# Fitting a minibinder to an Enterococcus FeS cluster biogenesis protein

The surface that this binder covers mixes acidic side chains, aromatic rings and loops with exposed backbone groups. It belongs to an FeS cluster biogenesis domain-containing protein from Enterococcus.

Target sequence: MKITLSEEAKERIAQHLDEHKLVLLTFEDGVGPYSQHAMIHMQTQFSLNIISDTMPKEDYDETIPTNLVDFWIKGYSKEDLQENMRITLNPRLSTFALTGDGGTIDDNLGFIDFTKKMS

Starting binder, 86 residues: SNMSEREVEELLREAREVYERGKRGELSFEEMREVQRRLAEIFKNLDEVVREKFINILRAKDAGSMKRYMHALVRFLEYLLEKMRQ

Modelled complex:
């Protein structure tokens, strides 16, 4: 199982990273501290989250290799993913999409950096 | 009002059945629409928080999306039952 980020998606995500940050691909089931913000979004089934390596991640017990960094997932959400996936960014709308061999998984992929100050 | 443990258990049983059918590729478009109609009636009688959390199941456009939403609902209800029983 792997995810290939488009160059636009890779650049956007990399802006949020340093050696103390992790990327989560969160299944939006309302379980855990990072699935609370997207539960009212219309088509969101997954979100990308940035957390620091000191923040809780007990629900995220598996990784998926990518062309940037490994992404952490809730292991039970693996059956909702596909063997070969892509994440793309619409630069005009700043929206991410997750697609795979079987078609679109989430064309309105959430993106939240939990390490940033909220205003 | 809050959901009872029995109401959560009943919804979980329903959600698991639909999810398992989706995993087997056994949800036709017509069956998906029928499940959505049934869930709409169930959601009218449920706690607003649960209804708002999963209203997008009623808007799913294909069996793949439906299966994933149902899995999310199953996981949430299992978590909720665990909390209610502690």
């Amino acid at each position: 199982m792997k995810i290939t980020l488009s160059e636009e998606a890779k650049e956007r995500i990399a802006q949020h990273l340093d050696e103390h940050k992790l990327v989560l691909l969160t299944f939006e089931d309302g379980v855990g501290p990072y699935s609370q913000h997207a539960m009212i979004h219309m088509q969101t089934q997954f979100s990308l989250n940035i957390i620091s390596d000191t923040m809780p991640k007990e629900d995220y017990d598996e990784t998926i290799p990518t062309n940037l960094v490994d992404f952490w997932i809730k292991g039970y959400s693996k059956e909702d993913l596909q063997e070969n996936m892509r994440i793309t960014l619409n630069p005009r709308l700043s929206t991410f999409a997750l697609t795979g061999d079987g078609g679109t998984i989430d064309d309105n992929l959430g993106f939240i950096d939990f390490t940033k100050k909220m205003s | 009002s809050n959901m009872s443990e029995r109401e959560v258990e009943e919804l979980l049983r329903e959600a698991r059945e639909v999810y398992e059918r989706g995993k087997r590729g056994e949800l036709s478009f017509e069956e998906m629409r029928e499940v959505q109609r049934r869930l709409a009636e169930i959601f009218k009688n449920l706690d607003e928080v649960v209804r708002e959390k999963f209203i997008n199941i009623l808007r799913a456009k294909d069996a793949g999306s439906m299966k994933r939403y149902m899995h999310a609902l199953v996981r949430f209800l299992e978590y909720l039952l665990e909390k209610m029983r502690q």

The binder lays helix 4 across target F27, D29, Q45, Y76 and D80, with further contacts from helices 1 and 3. All structures and effects on binding here are computed, not measured, and reflect a prediction model's view of the interface. Each design is made from, and compared with, the best so far, called the template.

## 1. K53R + R68F

Binder K53, on helix 3, grazes target G30 and Q36. Binder R68, on helix 4, lies against target Q45, D80 and I105, hydrogen-bonding to Q45 and the I105 backbone. The design scores far below the template.

R53 bonds to the backbone of target S35, while F68 meets target F27, F46 and D80 without arginine's hydrogen bonds. Binder S65 and K67 also lose polar contacts. Either edit could be responsible.

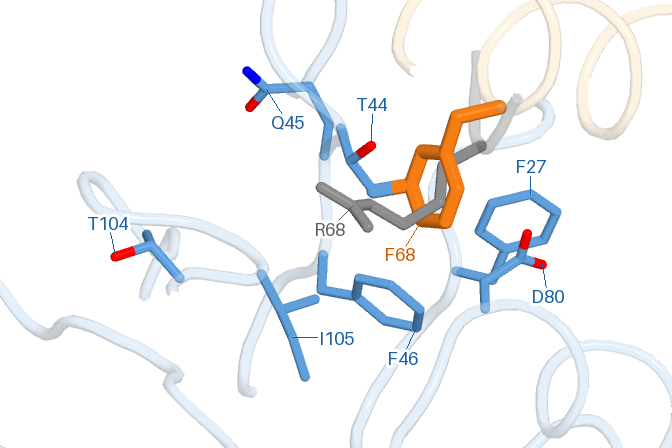
R68F near target F27, Q45 and D80, with the old side chain gray, the new one orange and target residues blue. In every panel, a dashed line is a polar contact in that particular model; the description keeps to bonds found in a majority of the models.

## 2. H71Y + F76E

On helix 4, binder H71 sits among target F27, Y76, E79 and D80 and hydrogen-bonds to D80, while binder F76 covers target G30. The pair scores far below the template.

No reliable pose emerges. Tyrosine may crowd the histidine's site, or glutamate may be repelled by the acidic surface.

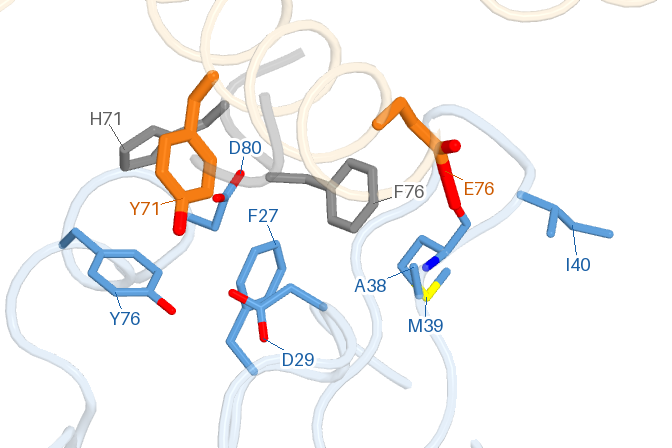
H71Y + F76E with target F27, D29, Y76 and D80.

## 3. R68K

Lysine keeps the charge of binder R68, which touches target Q45, D80 and I105. The result scores far below the template.

K68 still meets Q45 and D80, but arginine's hydrogen bonds and its reach to I105 disappear, as does the backbone bond from binder S65 to Q45. Charge alone apparently cannot replace the flat guanidinium group and its several hydrogen-bond donors.

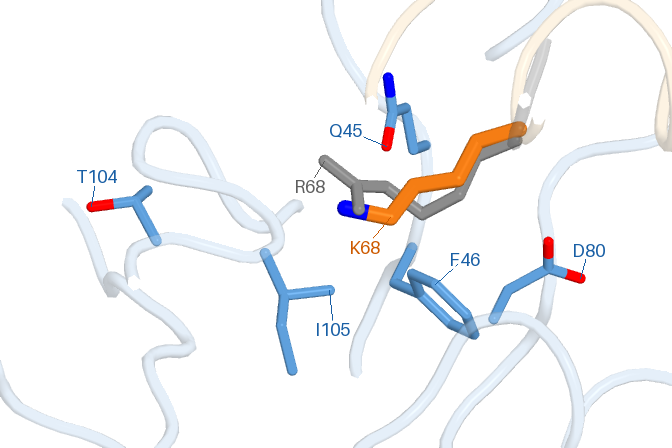
R68K with target Q45, D80 and I105.

## 4. H71R + Y79I

These edits replace binder H71, the partner of target D80, and binder Y79, which rests on target V31 farther along helix 4. Together they score far below the template.

The binder cannot be placed with confidence. Arginine may fit poorly where a compact ring sat, though the second edit could also contribute.

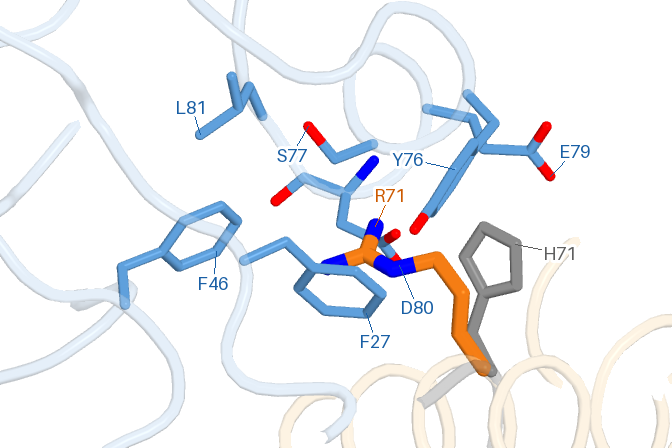
H71R laid onto the template's pose, with target F27, Y76, E79 and D80.

## 5. R68N

A short, neutral amide replaces the binder arginine that spans target Q45, D80 and I105. This design scores far below the template.

Its pose is uncertain, but asparagine is plausibly too short to bridge those residues.

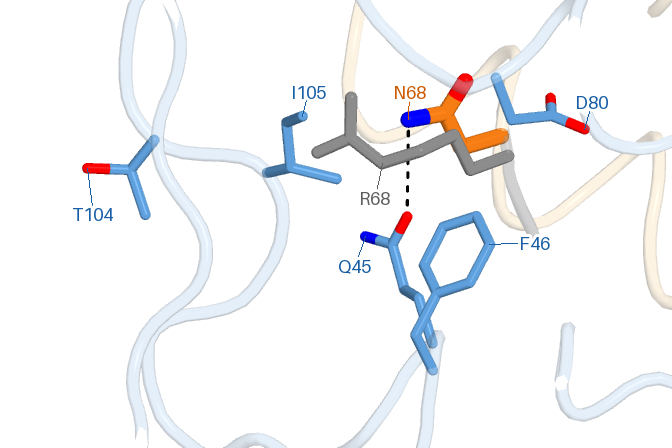
R68N beside target Q45, D80 and I105.

## 6. R68Q

Glutamine offers a longer amide where binder R68 bonds to target Q45 and I105. It scores far below the template.

Q68 retains only packing against Q45, and binder S65 and K67 lose their bonds to target Q45, E79 and D80. A polar group seems insufficient without arginine's reach and charge.

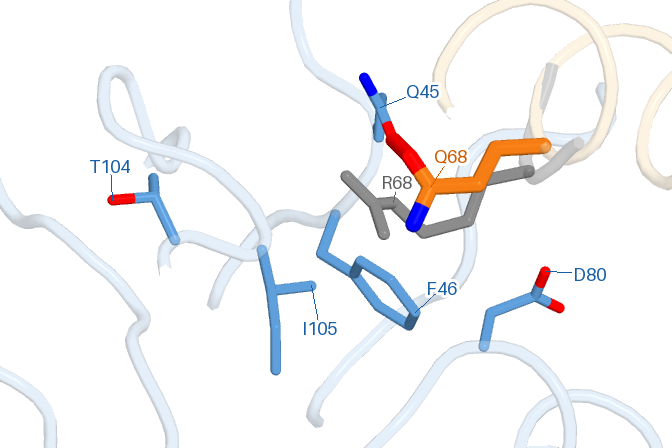
R68Q near target Q45, D80 and I105.

## 7. R68E + Y69H

Binder R68, beside target D80, reverses its charge. Its neighbor Y69, which touches target Q45 and bonds to the Q43 backbone, becomes histidine. The combination scores far below the template.

There is no dependable pose to inspect. Repulsion between E68 and D80 is a reasonable guess, and the effect of Y69H remains unknown.

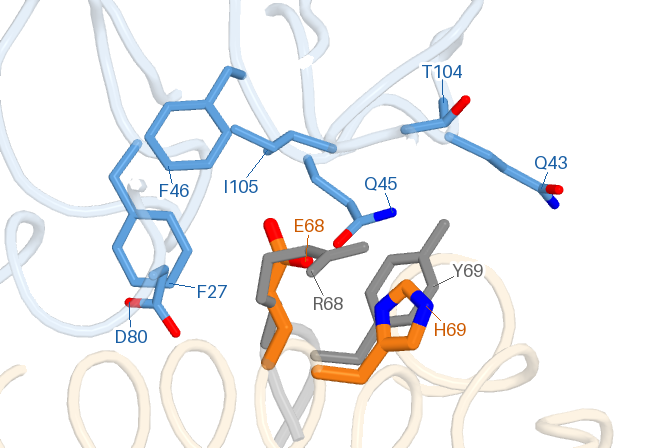
R68E + Y69H with target Q43, Q45, D80 and I105.

## 8. R59W + R75I

Binder R59, on helix 3, brushes target Q43, and binder R75, on helix 4, lies against target D29 and Y76. The design scores above the template, and both edits are carried forward.

W59 makes no lasting target contact, while I75 keeps the arginine's partners. A compact hydrophobic group may suit the Y76 ring, but an indirect contribution from W59 cannot be excluded.

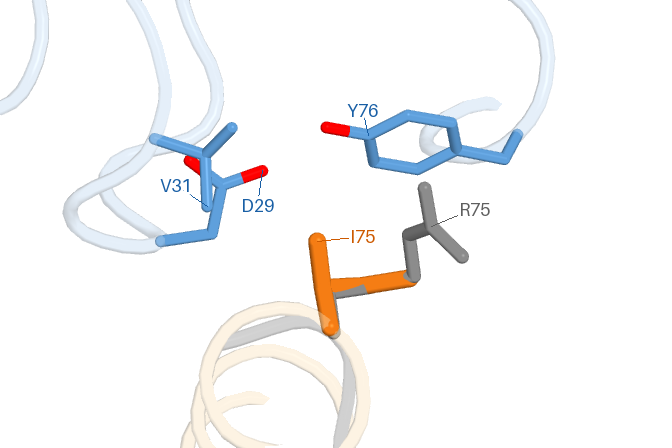
R75I with target D29, V31 and Y76.

## 9. K23W + I75Y

Binder K23, on helix 1, forms a salt bridge with target E79, and binder I75 touches target D29 and Y76. With aromatic rings at both positions, the design scores far below the template.

The pose is unresolved. Tryptophan cannot keep the salt bridge and tyrosine may be too bulky, so either could explain the drop.

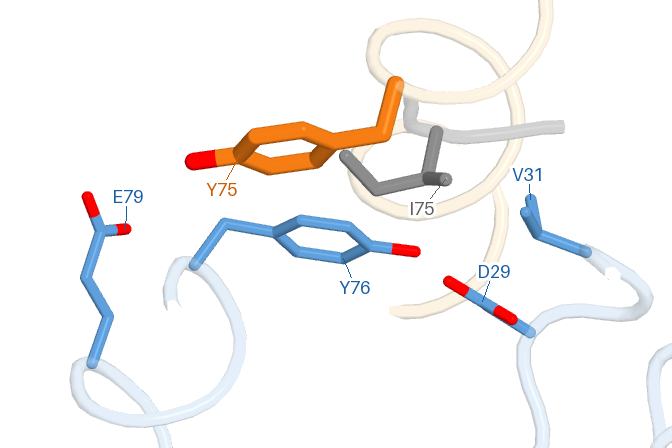
I75Y with target D29, V31, Y76 and E79.

## 10. R68F

Phenylalanine, now as a single edit, replaces the binder arginine bonded to target Q45 and I105. It scores far below the template.

The ring touches target Q45 and D80 but cannot supply those hydrogen bonds, and binder S65 and K67 again lose polar contacts. Filling the space appears not to be enough.

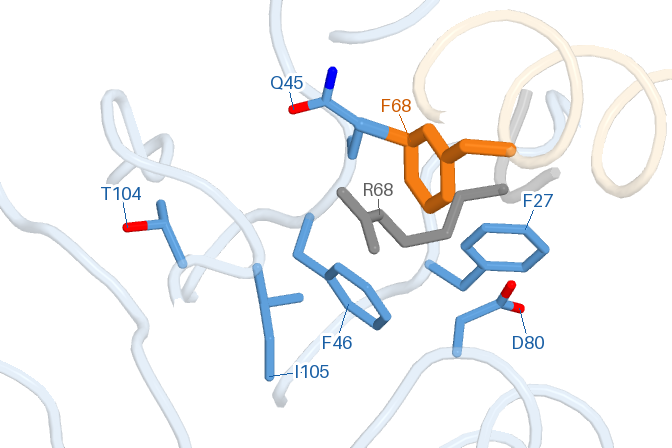
R68F among target F27, Q45, D80 and I105.

## 11. E52R

This edit reverses the charge of binder E52, a helix 3 residue with no persistent target contact. The design scores about level with the template, which is retained.

R52 finds no steady partner either, which probably explains the indifference.

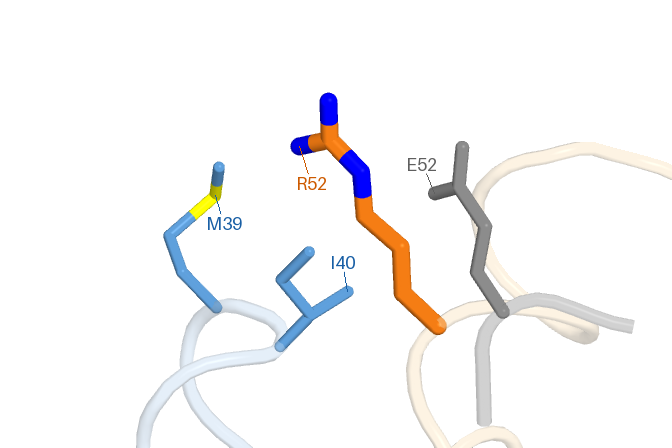
E52R with target M39 and I40.

## 12. I75V

Binder I75, against target D29 and Y76, is shortened by one carbon. The result scores much the same as the template, and isoleucine stays.

Valine keeps both contacts, suggesting that either small branched side chain serves here.

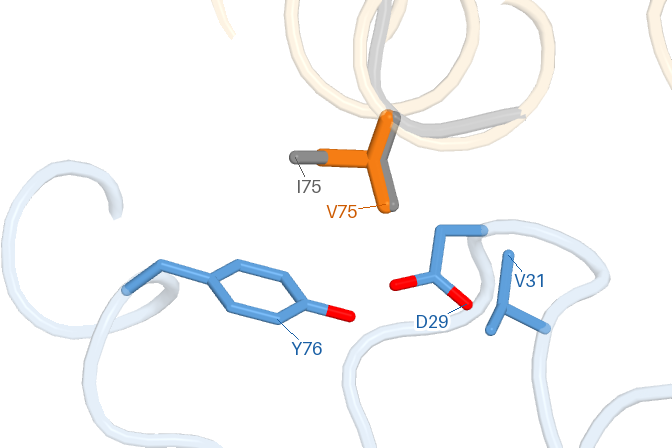
I75V beside target D29, V31 and Y76.

## 13. Y79D

A small acid replaces binder Y79, whose ring rests on target V31. This design scores above the template and takes its place.

D79 still touches V31. Elsewhere, binder K53 gains a salt bridge to target E28 and hydrogen bonds to target S35. The benefit may be indirect, with the smaller residue letting helix 3 settle differently.

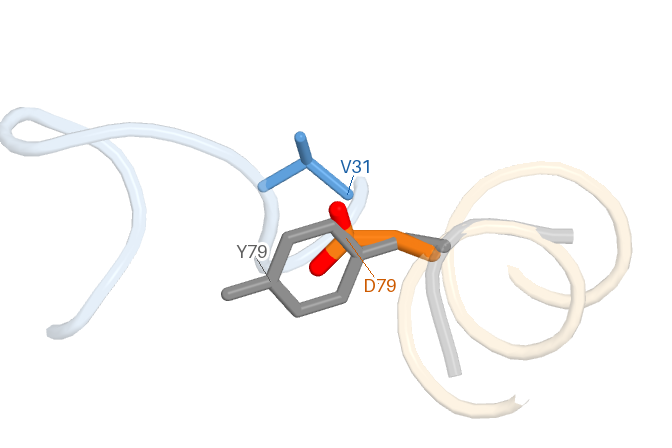
Y79D with target V31.

## 14. Y69F

Binder Y69, which lies on target Q45, loses the hydroxyl available for bonding to the target Q43 backbone. The design scores on a par with the template and is not kept.

F69 lies against both glutamines. Binder N56 gains a backbone bond to Q43 and binder K61 pairs with target D107, while binder K23 loses its salt bridge. The ring may matter more than the hydroxyl, or these changes may cancel.

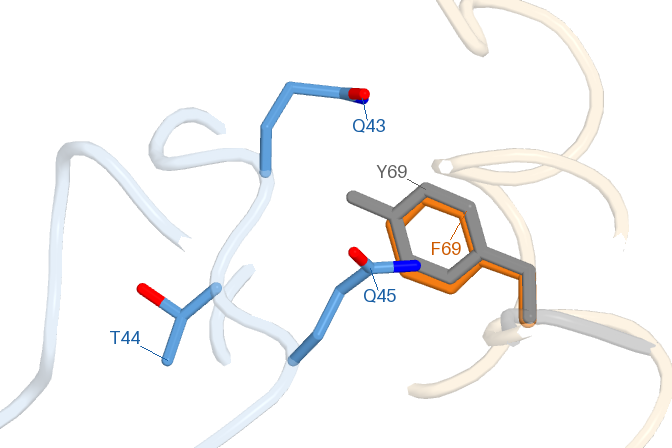
Y69F with target Q43, T44 and Q45.

## 15. H71N

Asparagine replaces binder H71, which nestles against target F27 and Y76 and bonds to D80. The edit scores far below the template.

N71 only skims Y76, and the pose shifts. Helix 3 gains new bonds, but binder Y19 and K23 let go of target E79. Histidine probably holds the binder in register by combining ring packing with a hydrogen bond.

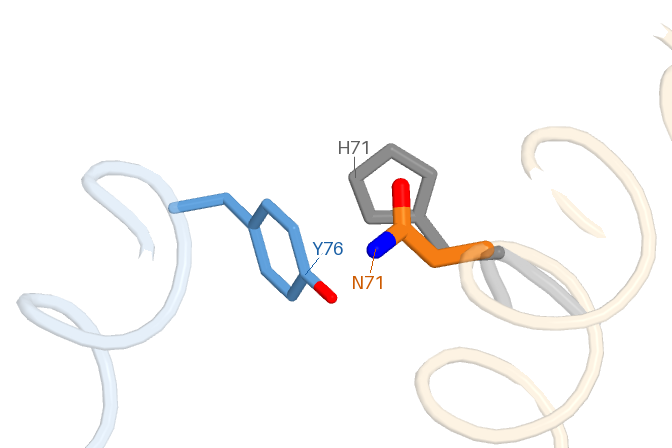
H71N near target Y76, with the old binder laid onto the new pose.

## 16. K53F

Binder K53 now pairs with target E28 and hydrogen-bonds to target S35 and the H37 backbone. With phenylalanine there, the design scores far above the template and replaces it.

F53 lies against target D29 and I40. Binder V49 meets target H37, and binder E52 bonds to target H41, although binder K67 loses its links to target E79 and D80. Burying a ring appears to seat helix 3 well enough to outweigh the lost polar contacts.

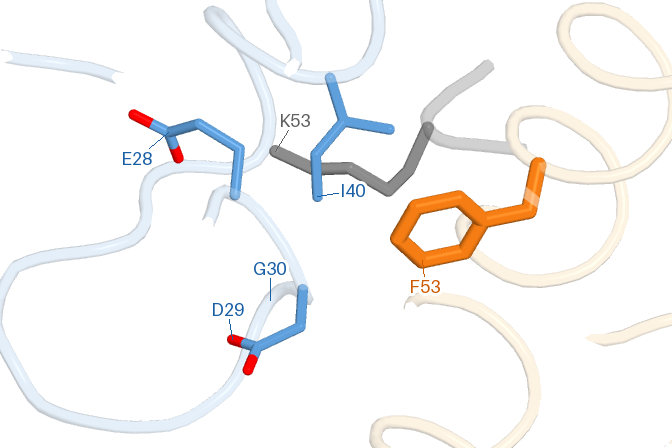
K53F with target E28, D29, G30 and I40, the old binder laid onto the new pose.

## 17. A72N

Binder A72, on helix 4, sets its methyl group against target F27 and D29. Enlarging it to asparagine gives a design that scores far below the template.

No trustworthy pose results. The likeliest reading is that this close approach leaves no room for a larger, polar group.

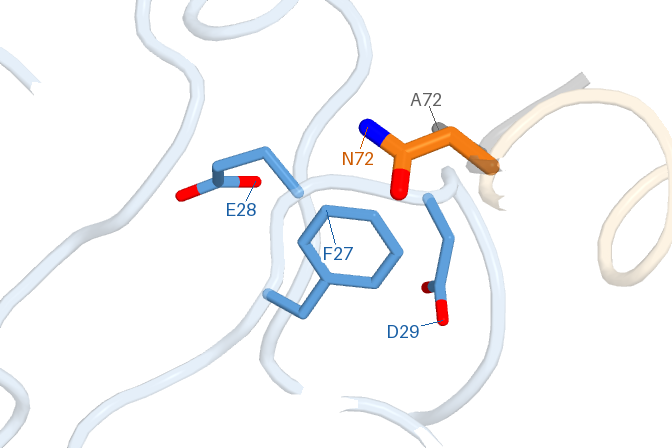
A72N laid onto the template's pose, with target F27, E28 and D29.

## 18. N56D

Binder N56, on helix 3, bonds to the target I40 backbone and touches target Q43. Its acidic counterpart scores far below the template.

D56 bonds to Q43 instead. Binder E52 loses its packing on target H41 and binder Y69 its bond to Q43, though binder K67 regains its contacts. Aspartate lacks the amide's donor, which the I40 backbone probably requires.

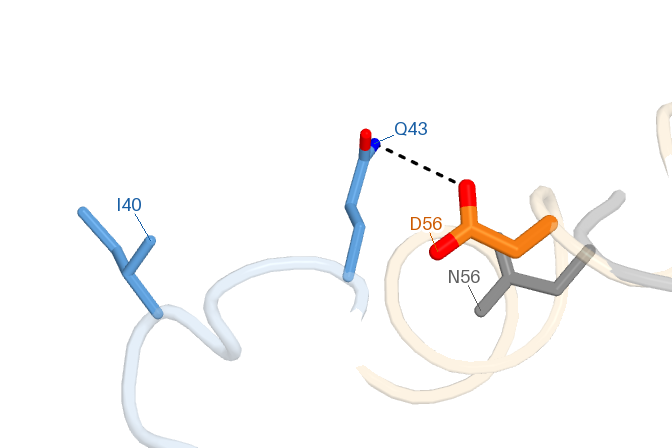
N56D with target I40 and Q43.

## What the target asks of a binder

The best is design 16, which carries K53F + R59W + R75I + Y79D. It scores far above the starting binder, and its interface is confidently predicted.

Final sequence: SNMSEREVEELLREAREVYERGKRGELSFEEMREVQRRLAEIFKNLDEVVREFFINILWAKDAGSMKRYMHALVIFLEDLLEKMRQ

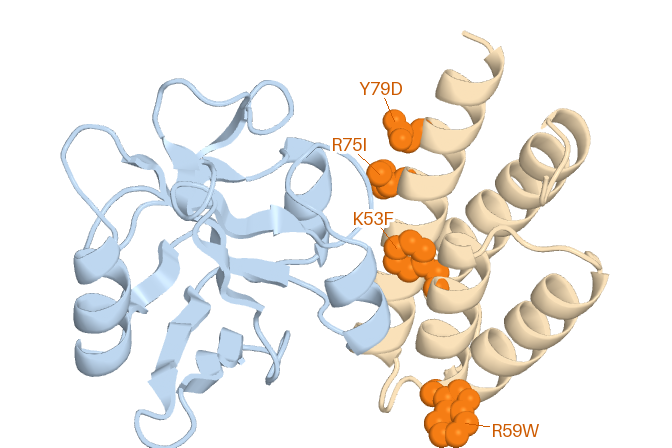
The final complex, with the target pale blue, the binder pale orange and side chains that differ from the start as orange spheres.

The predictions favor a closely fitted core on binder helix 4: arginine at 68 to bond with target Q45 and I105, histidine at 71 to meet target F27, Y76 and D80, and alanine at 72 against target F27 and D29. Around this core they accept tyrosine or phenylalanine at 69 and isoleucine or valine at 75, and they prefer aspartate to tyrosine at 79.

On helix 3, they favor phenylalanine at 53 and asparagine at 56, both engaging target I40. Binder Y19 and K23 contact target E79, though neither is tested alone, and the value of binder W59 is unsettled.

The edits to avoid are replacements of binder R68 or H71, a larger polar group at 72 and an acid at 56. Even close chemical relatives can sharply lower predicted binding where a side chain makes a precisely directed hydrogen bond, whereas at position 53 trading polar contacts for packing brings the largest predicted gain.